# Side-chain replacements in a minibinder against an archaeal thioredoxin

The target is a thioredoxin from Archaea.

Target sequence: MADAESGTLETMRPNPAWDADSYADAVETLSEEGLVFRIWGGDWCKDCRNQLPDFGAALRAAEVPEDRIHHHPVEKEEDGSKTGPLVEEYDIELIPTVVVERDGEEVARFVEEARVSIAVYLADELRS

Starting binder sequence: SLKYRDYTDEQLADESLRTQWAARRYYDRLADKNLSRRERREAQRKAEEYGAEIRELQAERLELEQEWLRERHQ

Modelled complex:
């Protein structure tokens, strides 16, 4: 079931030219049954615009059902803090942040940026 | 690719973002059932041009990602 109460991140719309075959190992790892993906971000945020469309494409290629993908748009206050759904509960300070849950437990987390794409980073974390 | 050979990681990311968002107009138009034949042909041509550039940029990023994975696991 889609989480209609969380809002929608336009930056999560899949990059239509993303080459899933080049990322087949990451896609396979992200396709594990039961994984839940929570994404905190903002369409105003450059790092989100740079990274989330490719992650959206990876989740589509992995055929993750919409009811296991939760968008959590955040707003940035003048003091730099972030406000939005579950920000305090998940201790979200930087965006984009992606949390992967298995059976209700957090099993991986990507925060803000890395040398590699979100899908590659999370898949590597999940396999280790 | 020789086209992006001397780009930094930041330059590659900026170019990828610019190209993807410029191309999205044409990808969205192809989903429109009310497009005329002429409009569809133009959108298809543009989508192919941007798609090829996006795939080339992605190939450069993949090389960097494979290097990172090798370094991480040594």
């Amino acid at each position: 079931m889609a989480d209609a109460e969380s809002g929608t991140l336009e930056t999560m719309r899949p990059n239509p030219a993303w080459d899933a075959d080049s990322y087949a190992d990451a896609v396979e790892t992200l396709s594990e049954e039961g994984l839940v993906f929570r994404i905190w971000g903002g369409d105003w945020c450059k790092d989100c615009r740079n990274q989330l469309p490719d992650f959206g494409a990876a989740l589509r290629a992995a055929e993750v059902p919409e009811d296991r993908i939760h968008h959590h748009p955040v707003e940035k206050e003048e003091d730099g803090s972030k406000t939005g759904p579950l920000v305090e509960e998940y201790d979200i300070e930087l965006i984009p942040t992606v949390v992967v849950e298995r059976d209700g437990e957090e099993v991986a987390r990507f925060v803000e940026e890395a040398r590699v794409s979100i899908a590659v980073y999370l898949a590597d974390e999940l396999r280790s | 690719s020789l086209k992006y050979r001397d780009y930094t990681d930041e330059q590659l990311a900026d170019e990828s973002l610019r190209t993807q968002w410029a191309a999205r107009r044409y990808y969205d138009r192809l989903a429109d059932k009310n497009l005329s034949r002429r409009e569809r042909r133009e959108a298809q041509r543009k989508a192919e041009e941007y798609g090829a550039e996006i795939r080339e940029l992605q190939a450069e990023r993949l090389e960097l990602e494979q290097e990172w994975l090798r370094e991480r696991h040594q």

All structures and binding outcomes described here are computational predictions, and none has been measured.

1. The first candidate carries N34→D in the binder's loop, where N34 makes no lasting contact with the target. The replacement is predicted to be inconsequential for binding. D34 also stays clear of the target, so the added negative charge probably has nothing to act on. The starting sequence remains the working design.

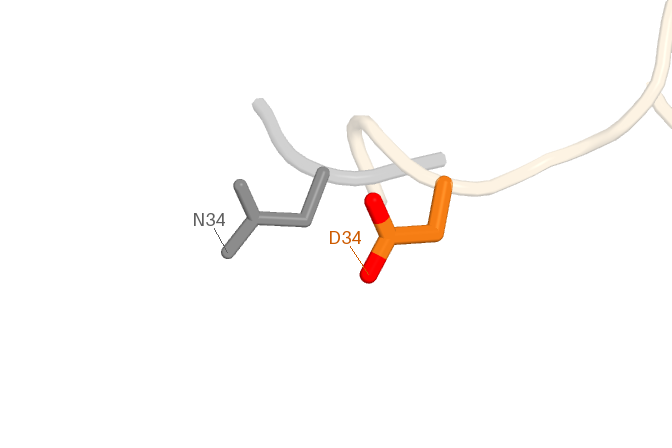
Close-up of N34→D, with no target residue near enough to draw; in all close-ups the old side chain is gray, the new one orange and target residues blue. Throughout, dashed lines are the polar contacts of just the one model drawn; a bond that most other predictions lack is treated as absent in the text.

2. Q44→E alters a position in binder helix 2 that has no stable partner on the target. The variant is predicted to engage the target about as strongly as the working design does. E44 finds no partner either, which likely explains the indifference to charge, and Q44 is kept.

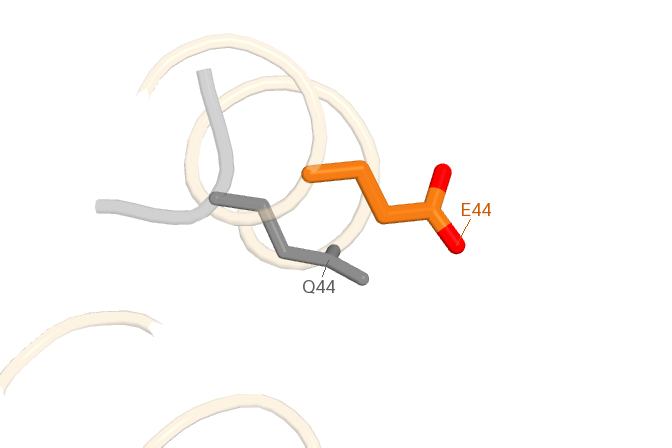
Close-up of Q44→E, with no target residue within drawing range.

3. E65→Q changes a well-connected residue of helix 2. Binder E65 hydrogen-bonds to target Y23 and to both the side chain and backbone of S117, and it packs against V116 and V120. With E65→Q in place, predicted binding is weaker than for the working design. The complex cannot be modelled reliably, so the contacts of Q65 are unknown. Glutamine keeps the shape but not the charge, suggesting that the target's hydrogen-bond donors prefer a carboxylate. E65 stays.

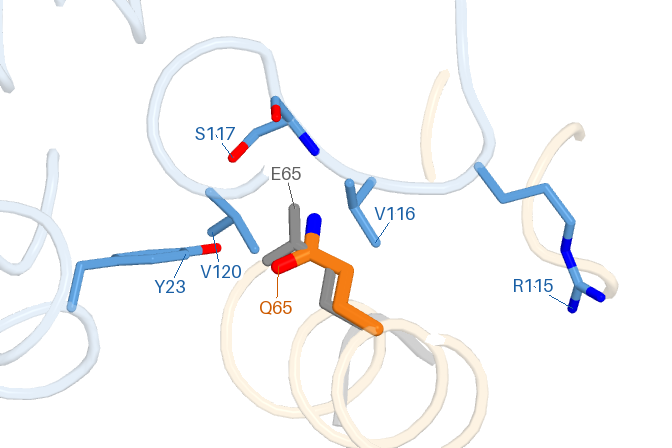
Close-up of E65→Q with target Y23, R115, V116, S117 and V120.

4. Q58→W replaces a helix 2 glutamine that lies against target W18 and hydrogen-bonds to the backbone of D19. Predicted affinity decreases relative to the working design, and no dependable binding geometry emerges. A rigid indole probably cannot reproduce the amide's bond to this target loop, and the candidate is dropped.

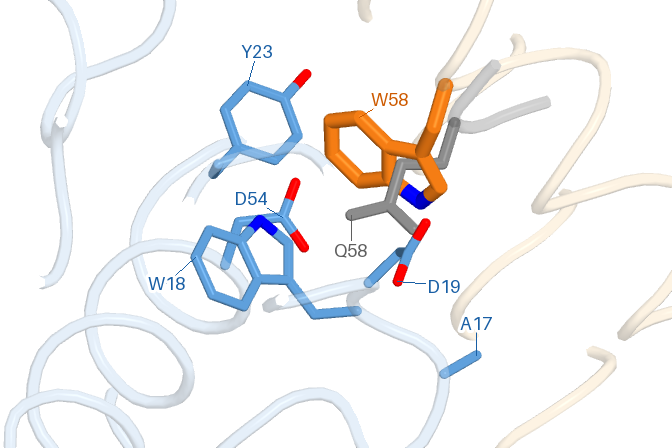
Close-up of Q58→W with target A17, W18, D19, Y23 and D54.

5. Q20→W is made in binder helix 1, where Q20 rests against N15 in a target loop and P53 in a target helix. The replacement is predicted to be detrimental. The binder's placement becomes uncertain, leaving no contacts to interpret. One possibility is that the fused rings of tryptophan are too broad for this site. Q20 is retained.

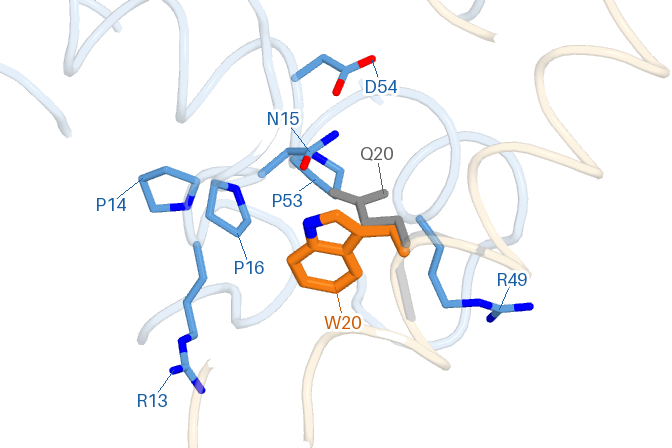
Close-up of Q20→W with target R13, P14, N15, P16, R49, P53 and D54.

6. This candidate combines E65→T and R72→E in helix 2. Binder E65 bonds to target Y23 and S117, while R72 forms salt bridges with target D124 and E125. The variant is expected to engage the target less strongly than the working design does, and its bound arrangement is unresolved. Threonine may be too short for the hydrogen bonds, and E72 would face two like charges. Either could account for the loss, and neither is adopted.

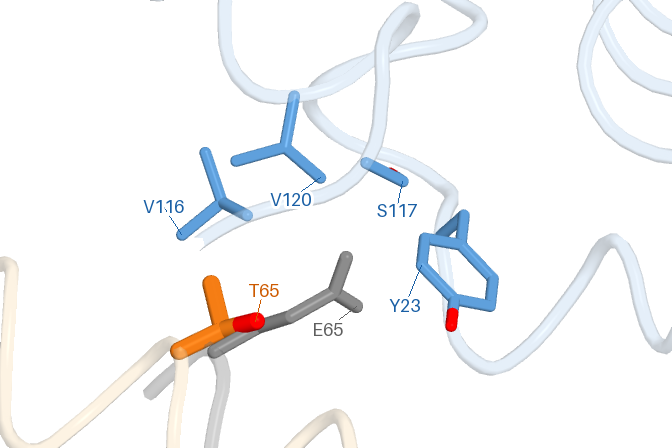
Close-up of E65→T with target Y23, V116, S117 and V120.

7. R55→N shortens a helix 2 residue that only grazes target A17. With the replacement in place, modelled binding is weaker than for the working design. N55 grazes A17 in the same way, so the contacts do not explain the result. The lost positive charge or asparagine's low helix propensity may contribute, and R55 stays.

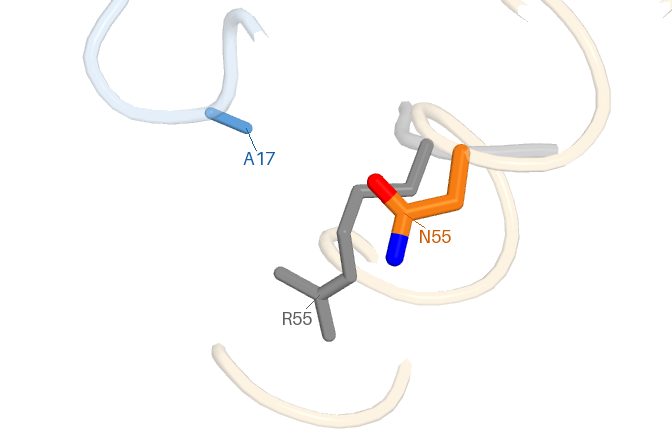
Close-up of R55→N with target A17.

8. L62→I exchanges a helix 2 leucine, which packs against target Y23, for its isomer. Predicted affinity roughly matches that of the working design. I62 touches both S22 and Y23 of the target, while the salt bridge from binder R61 to target D54 disappears. Either aliphatic side chain appears able to cover the tyrosine, and L62 is kept.

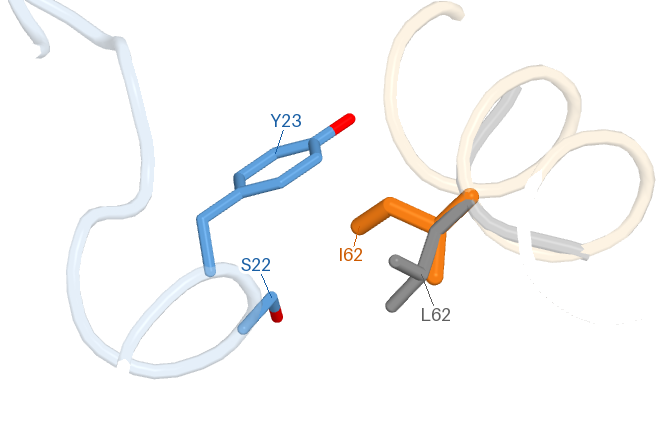
Close-up of L62→I with target S22 and Y23.

9. Y27→M removes a helix 1 aromatic ring that lies against target P16. The predicted effect on binding is negligible. M27 holds no persistent contact; elsewhere, binder H73 gains packing against target D124 and binder R61 loses its salt bridge to D54. The Y27 contact may be minor, or these shifts may offset one another. The working design is unchanged.

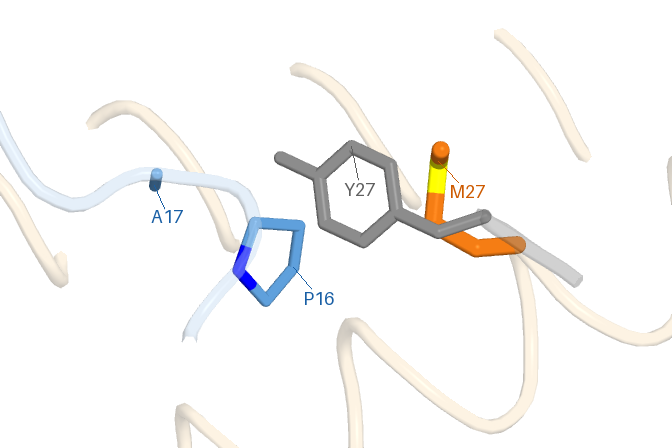
Close-up of Y27→M with target P16 and A17.

10. Q58→R puts a positive charge at the binder position that contacts target W18 and the D19 backbone. The variant is predicted to engage the target less strongly than the working design does. R58 forms a salt bridge with target D54 but gives up both original contacts. Together with the tryptophan result, this suggests that glutamine's fit to the loop is worth more than added bulk or a new ion pair. Q58 stays.

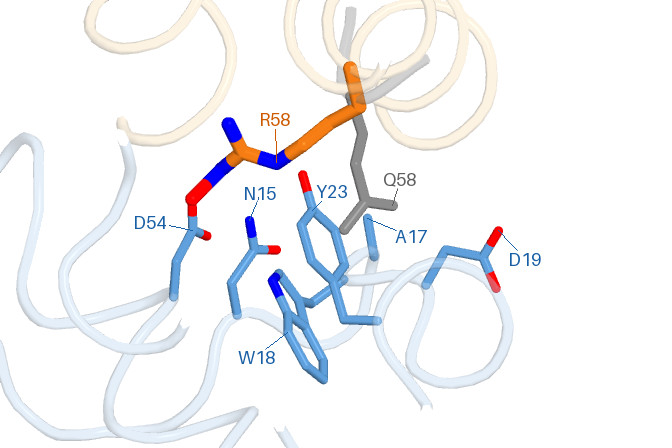
Close-up of Q58→R with target N15, A17, W18, D19, Y23 and D54.

11. R24→Q neutralizes a helix 1 arginine that packs against target R13 despite their like charges. With R24→Q in place, computed binding is weaker than for the working design, and the complex has no well-defined arrangement. Arginines can stack through their flat guanidinium groups, so the packing may outweigh the repulsion. The replacement is not kept.

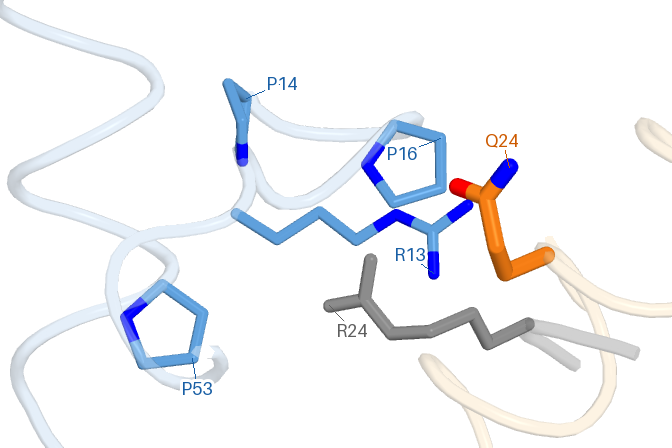
Close-up of R24→Q with target R13, P14, P16 and P53.

12. R24→G in helix 1 is paired with I54→K in helix 2. Binder R24 lies against target R13, and I54 against target A17. Predicted affinity falls relative to the working design, with no trustworthy model of the bound state. Glycine removes a side chain and may loosen the helix, while lysine brings charge to a nonpolar contact. Their effects cannot be separated, and both are discarded.

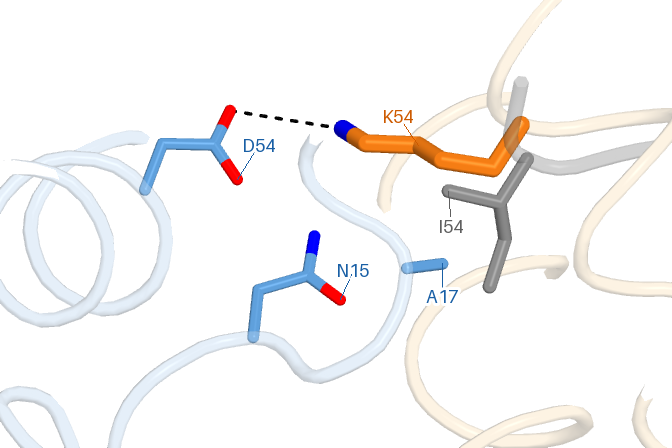
Close-up of I54→K with target N15, A17 and D54.

13. E65→Y substitutes an aromatic ring for the binder carboxylate that bonds to target Y23 and S117. The replacement is predicted to be strongly detrimental, and the binder cannot be placed with confidence. Like glutamine and threonine, tyrosine lacks the negative charge, and its bulk may also crowd V116 and V120. E65 is retained.

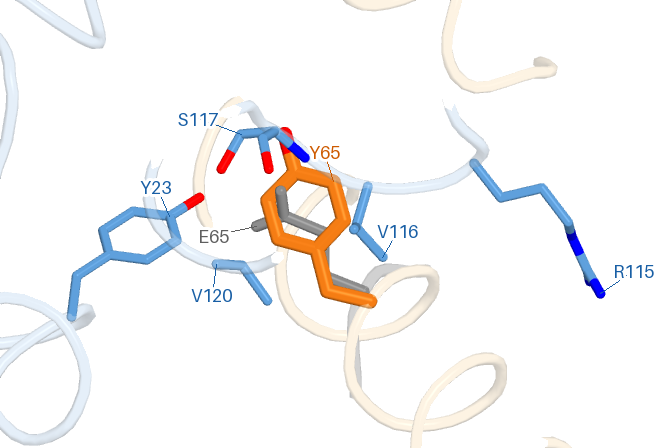
Close-up of E65→Y with target Y23, R115, V116, S117 and V120.

14. R61→K changes the helix 2 residue that forms a salt bridge with target D54. The variant is predicted to engage the target more strongly than the working design does. K61 packs against target S117 and no longer pairs with D54. That bridge also vanished in candidates 8 and 9 without a net penalty, so it is probably dispensable, and the slimmer lysine may fit more easily. This candidate becomes the working design.

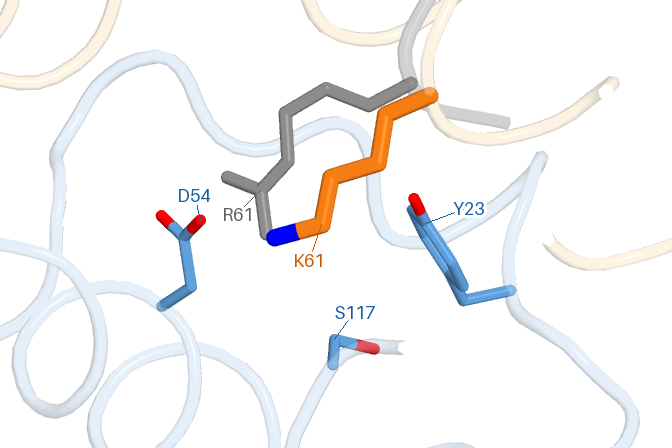
Close-up of R61→K with target Y23, D54 and S117.

15. Q20→Y revisits the helix 1 position that rests against target N15 and P53. With Q20→Y in place, predicted binding is much stronger than for the working design. Y20 has the same two partners, although binder K61 loses its contact with S117. A single flat ring plausibly covers the proline and asparagine better than glutamine does, without the breadth of tryptophan. Y20 joins K61 in the working design.

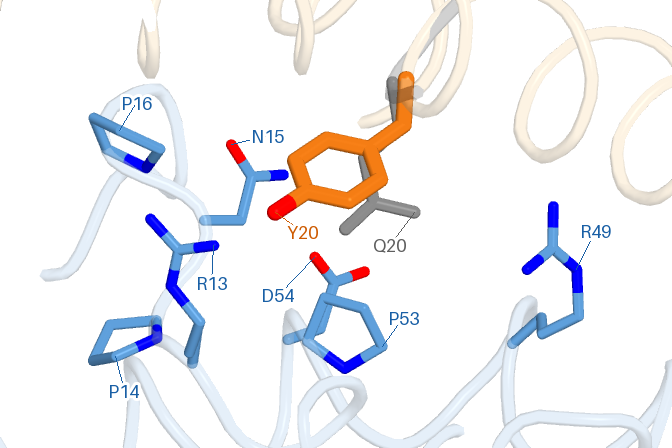
Close-up of Q20→Y with target R13, P14, N15, P16, R49, P53 and D54.

16. E65→K and E71→D are introduced together in helix 2. In the working design, E65 bonds to target Y23 and S117 and packs against Y23 and V116, while E71 forms a salt bridge with target R115. Predicted affinity decreases sharply. K65 bonds to the backbone of target S22 and touches Y23 and V120, but the original hydrogen bonds are gone, and the shorter D71 has no lasting partner. Binder W68 and L69 also lose their packing against R115 and V120, respectively. Losing the E65 carboxylate fits the earlier results, although D71 may share responsibility. Neither replacement is kept.

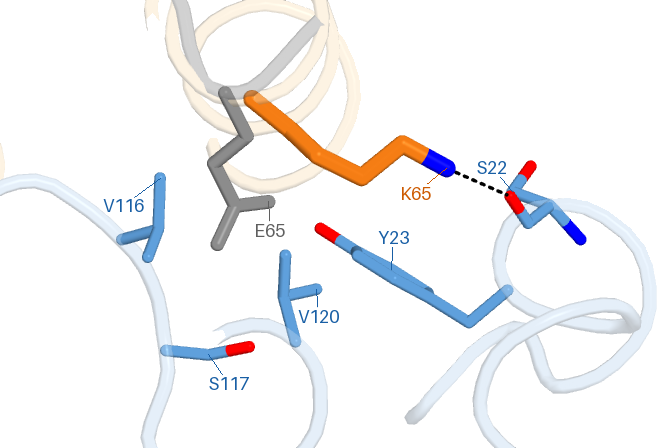
Close-up of E65→K with target S22, Y23, V116, S117 and V120.

17. A23→Y in helix 1 and A47→V in helix 2 enlarge two binder alanines, neither of which has a stable target contact. The pair is predicted to be beneficial. Binder Y23 packs against target P16 and A17, and the neighboring binder R24 gains packing against P16 and a hydrogen bond to the P14 backbone. V47 remains out of contact. The contacts point to fuller coverage of the proline-containing loop, but neither replacement is tested alone, so the gain belongs to the pair. Both are carried forward.

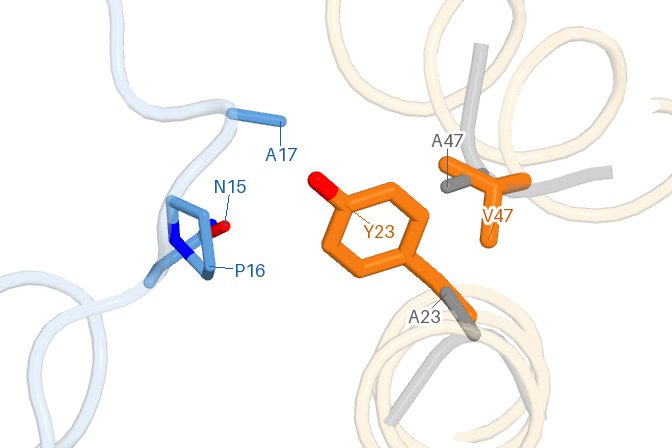
Close-up of A23→Y and A47→V with target N15, P16 and A17.

Candidate 17 is the best design overall. It carries Q20→Y, A23→Y, A47→V and R61→K, has a confidently modelled interface, and is predicted to bind far more strongly than the starting design.

Final binder sequence: SLKYRDYTDEQLADESLRTYWAYRRYYDRLADKNLSRRERREAQRKVEEYGAEIRELQAEKLELEQEWLRERHQ

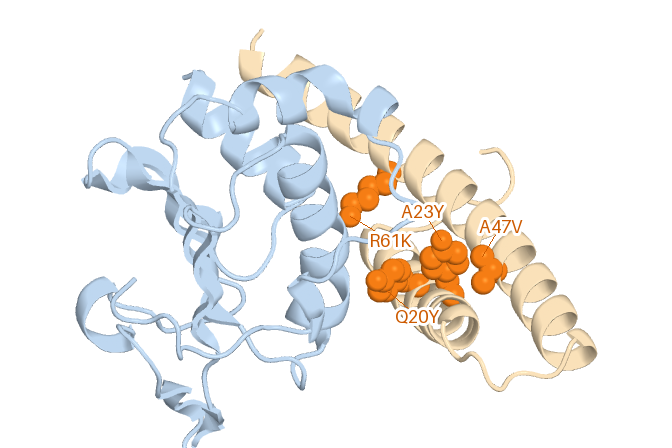
The whole final complex, with the target in pale blue, the binder in pale orange and side chains that differ from the start as orange spheres.

On helix 1, the predictions favor flat, sizeable side chains against the target's R13–A17 loop and nearby P53. These are tyrosine at binder position 20, arginine at 24 and, with less certainty because it arrives with V47, tyrosine at 23. Positions never replaced here complete this face in the final model: D14 and D28 pair with target K46 and R13, L17 packs against K46, R49 and N50, and W21 against T11 and R49.

On helix 2, the predictions favor glutamate at 65 for target Y23 and S117, glutamine at 58 for W18 and D19, lysine over arginine at 61, and either leucine or isoleucine at 62. Arginine is preferred to asparagine at 55, where it pairs with target D19 in the final model. I54 supplies a nonpolar contact to A17, W68 and L69 cover the target surface from R115 to D124, and R72 and H73 provide polar partners for the acidic patch at D124 and E125, although none of these is varied alone.

The predictions argue against removing the carboxylate at 65, placing tryptophan at 20 or 58, trading the Q58 contacts for a salt bridge, and replacing R24 merely because it sits beside a like charge. Acidic replacements away from the interface, at 34 and 44, bring no predicted benefit.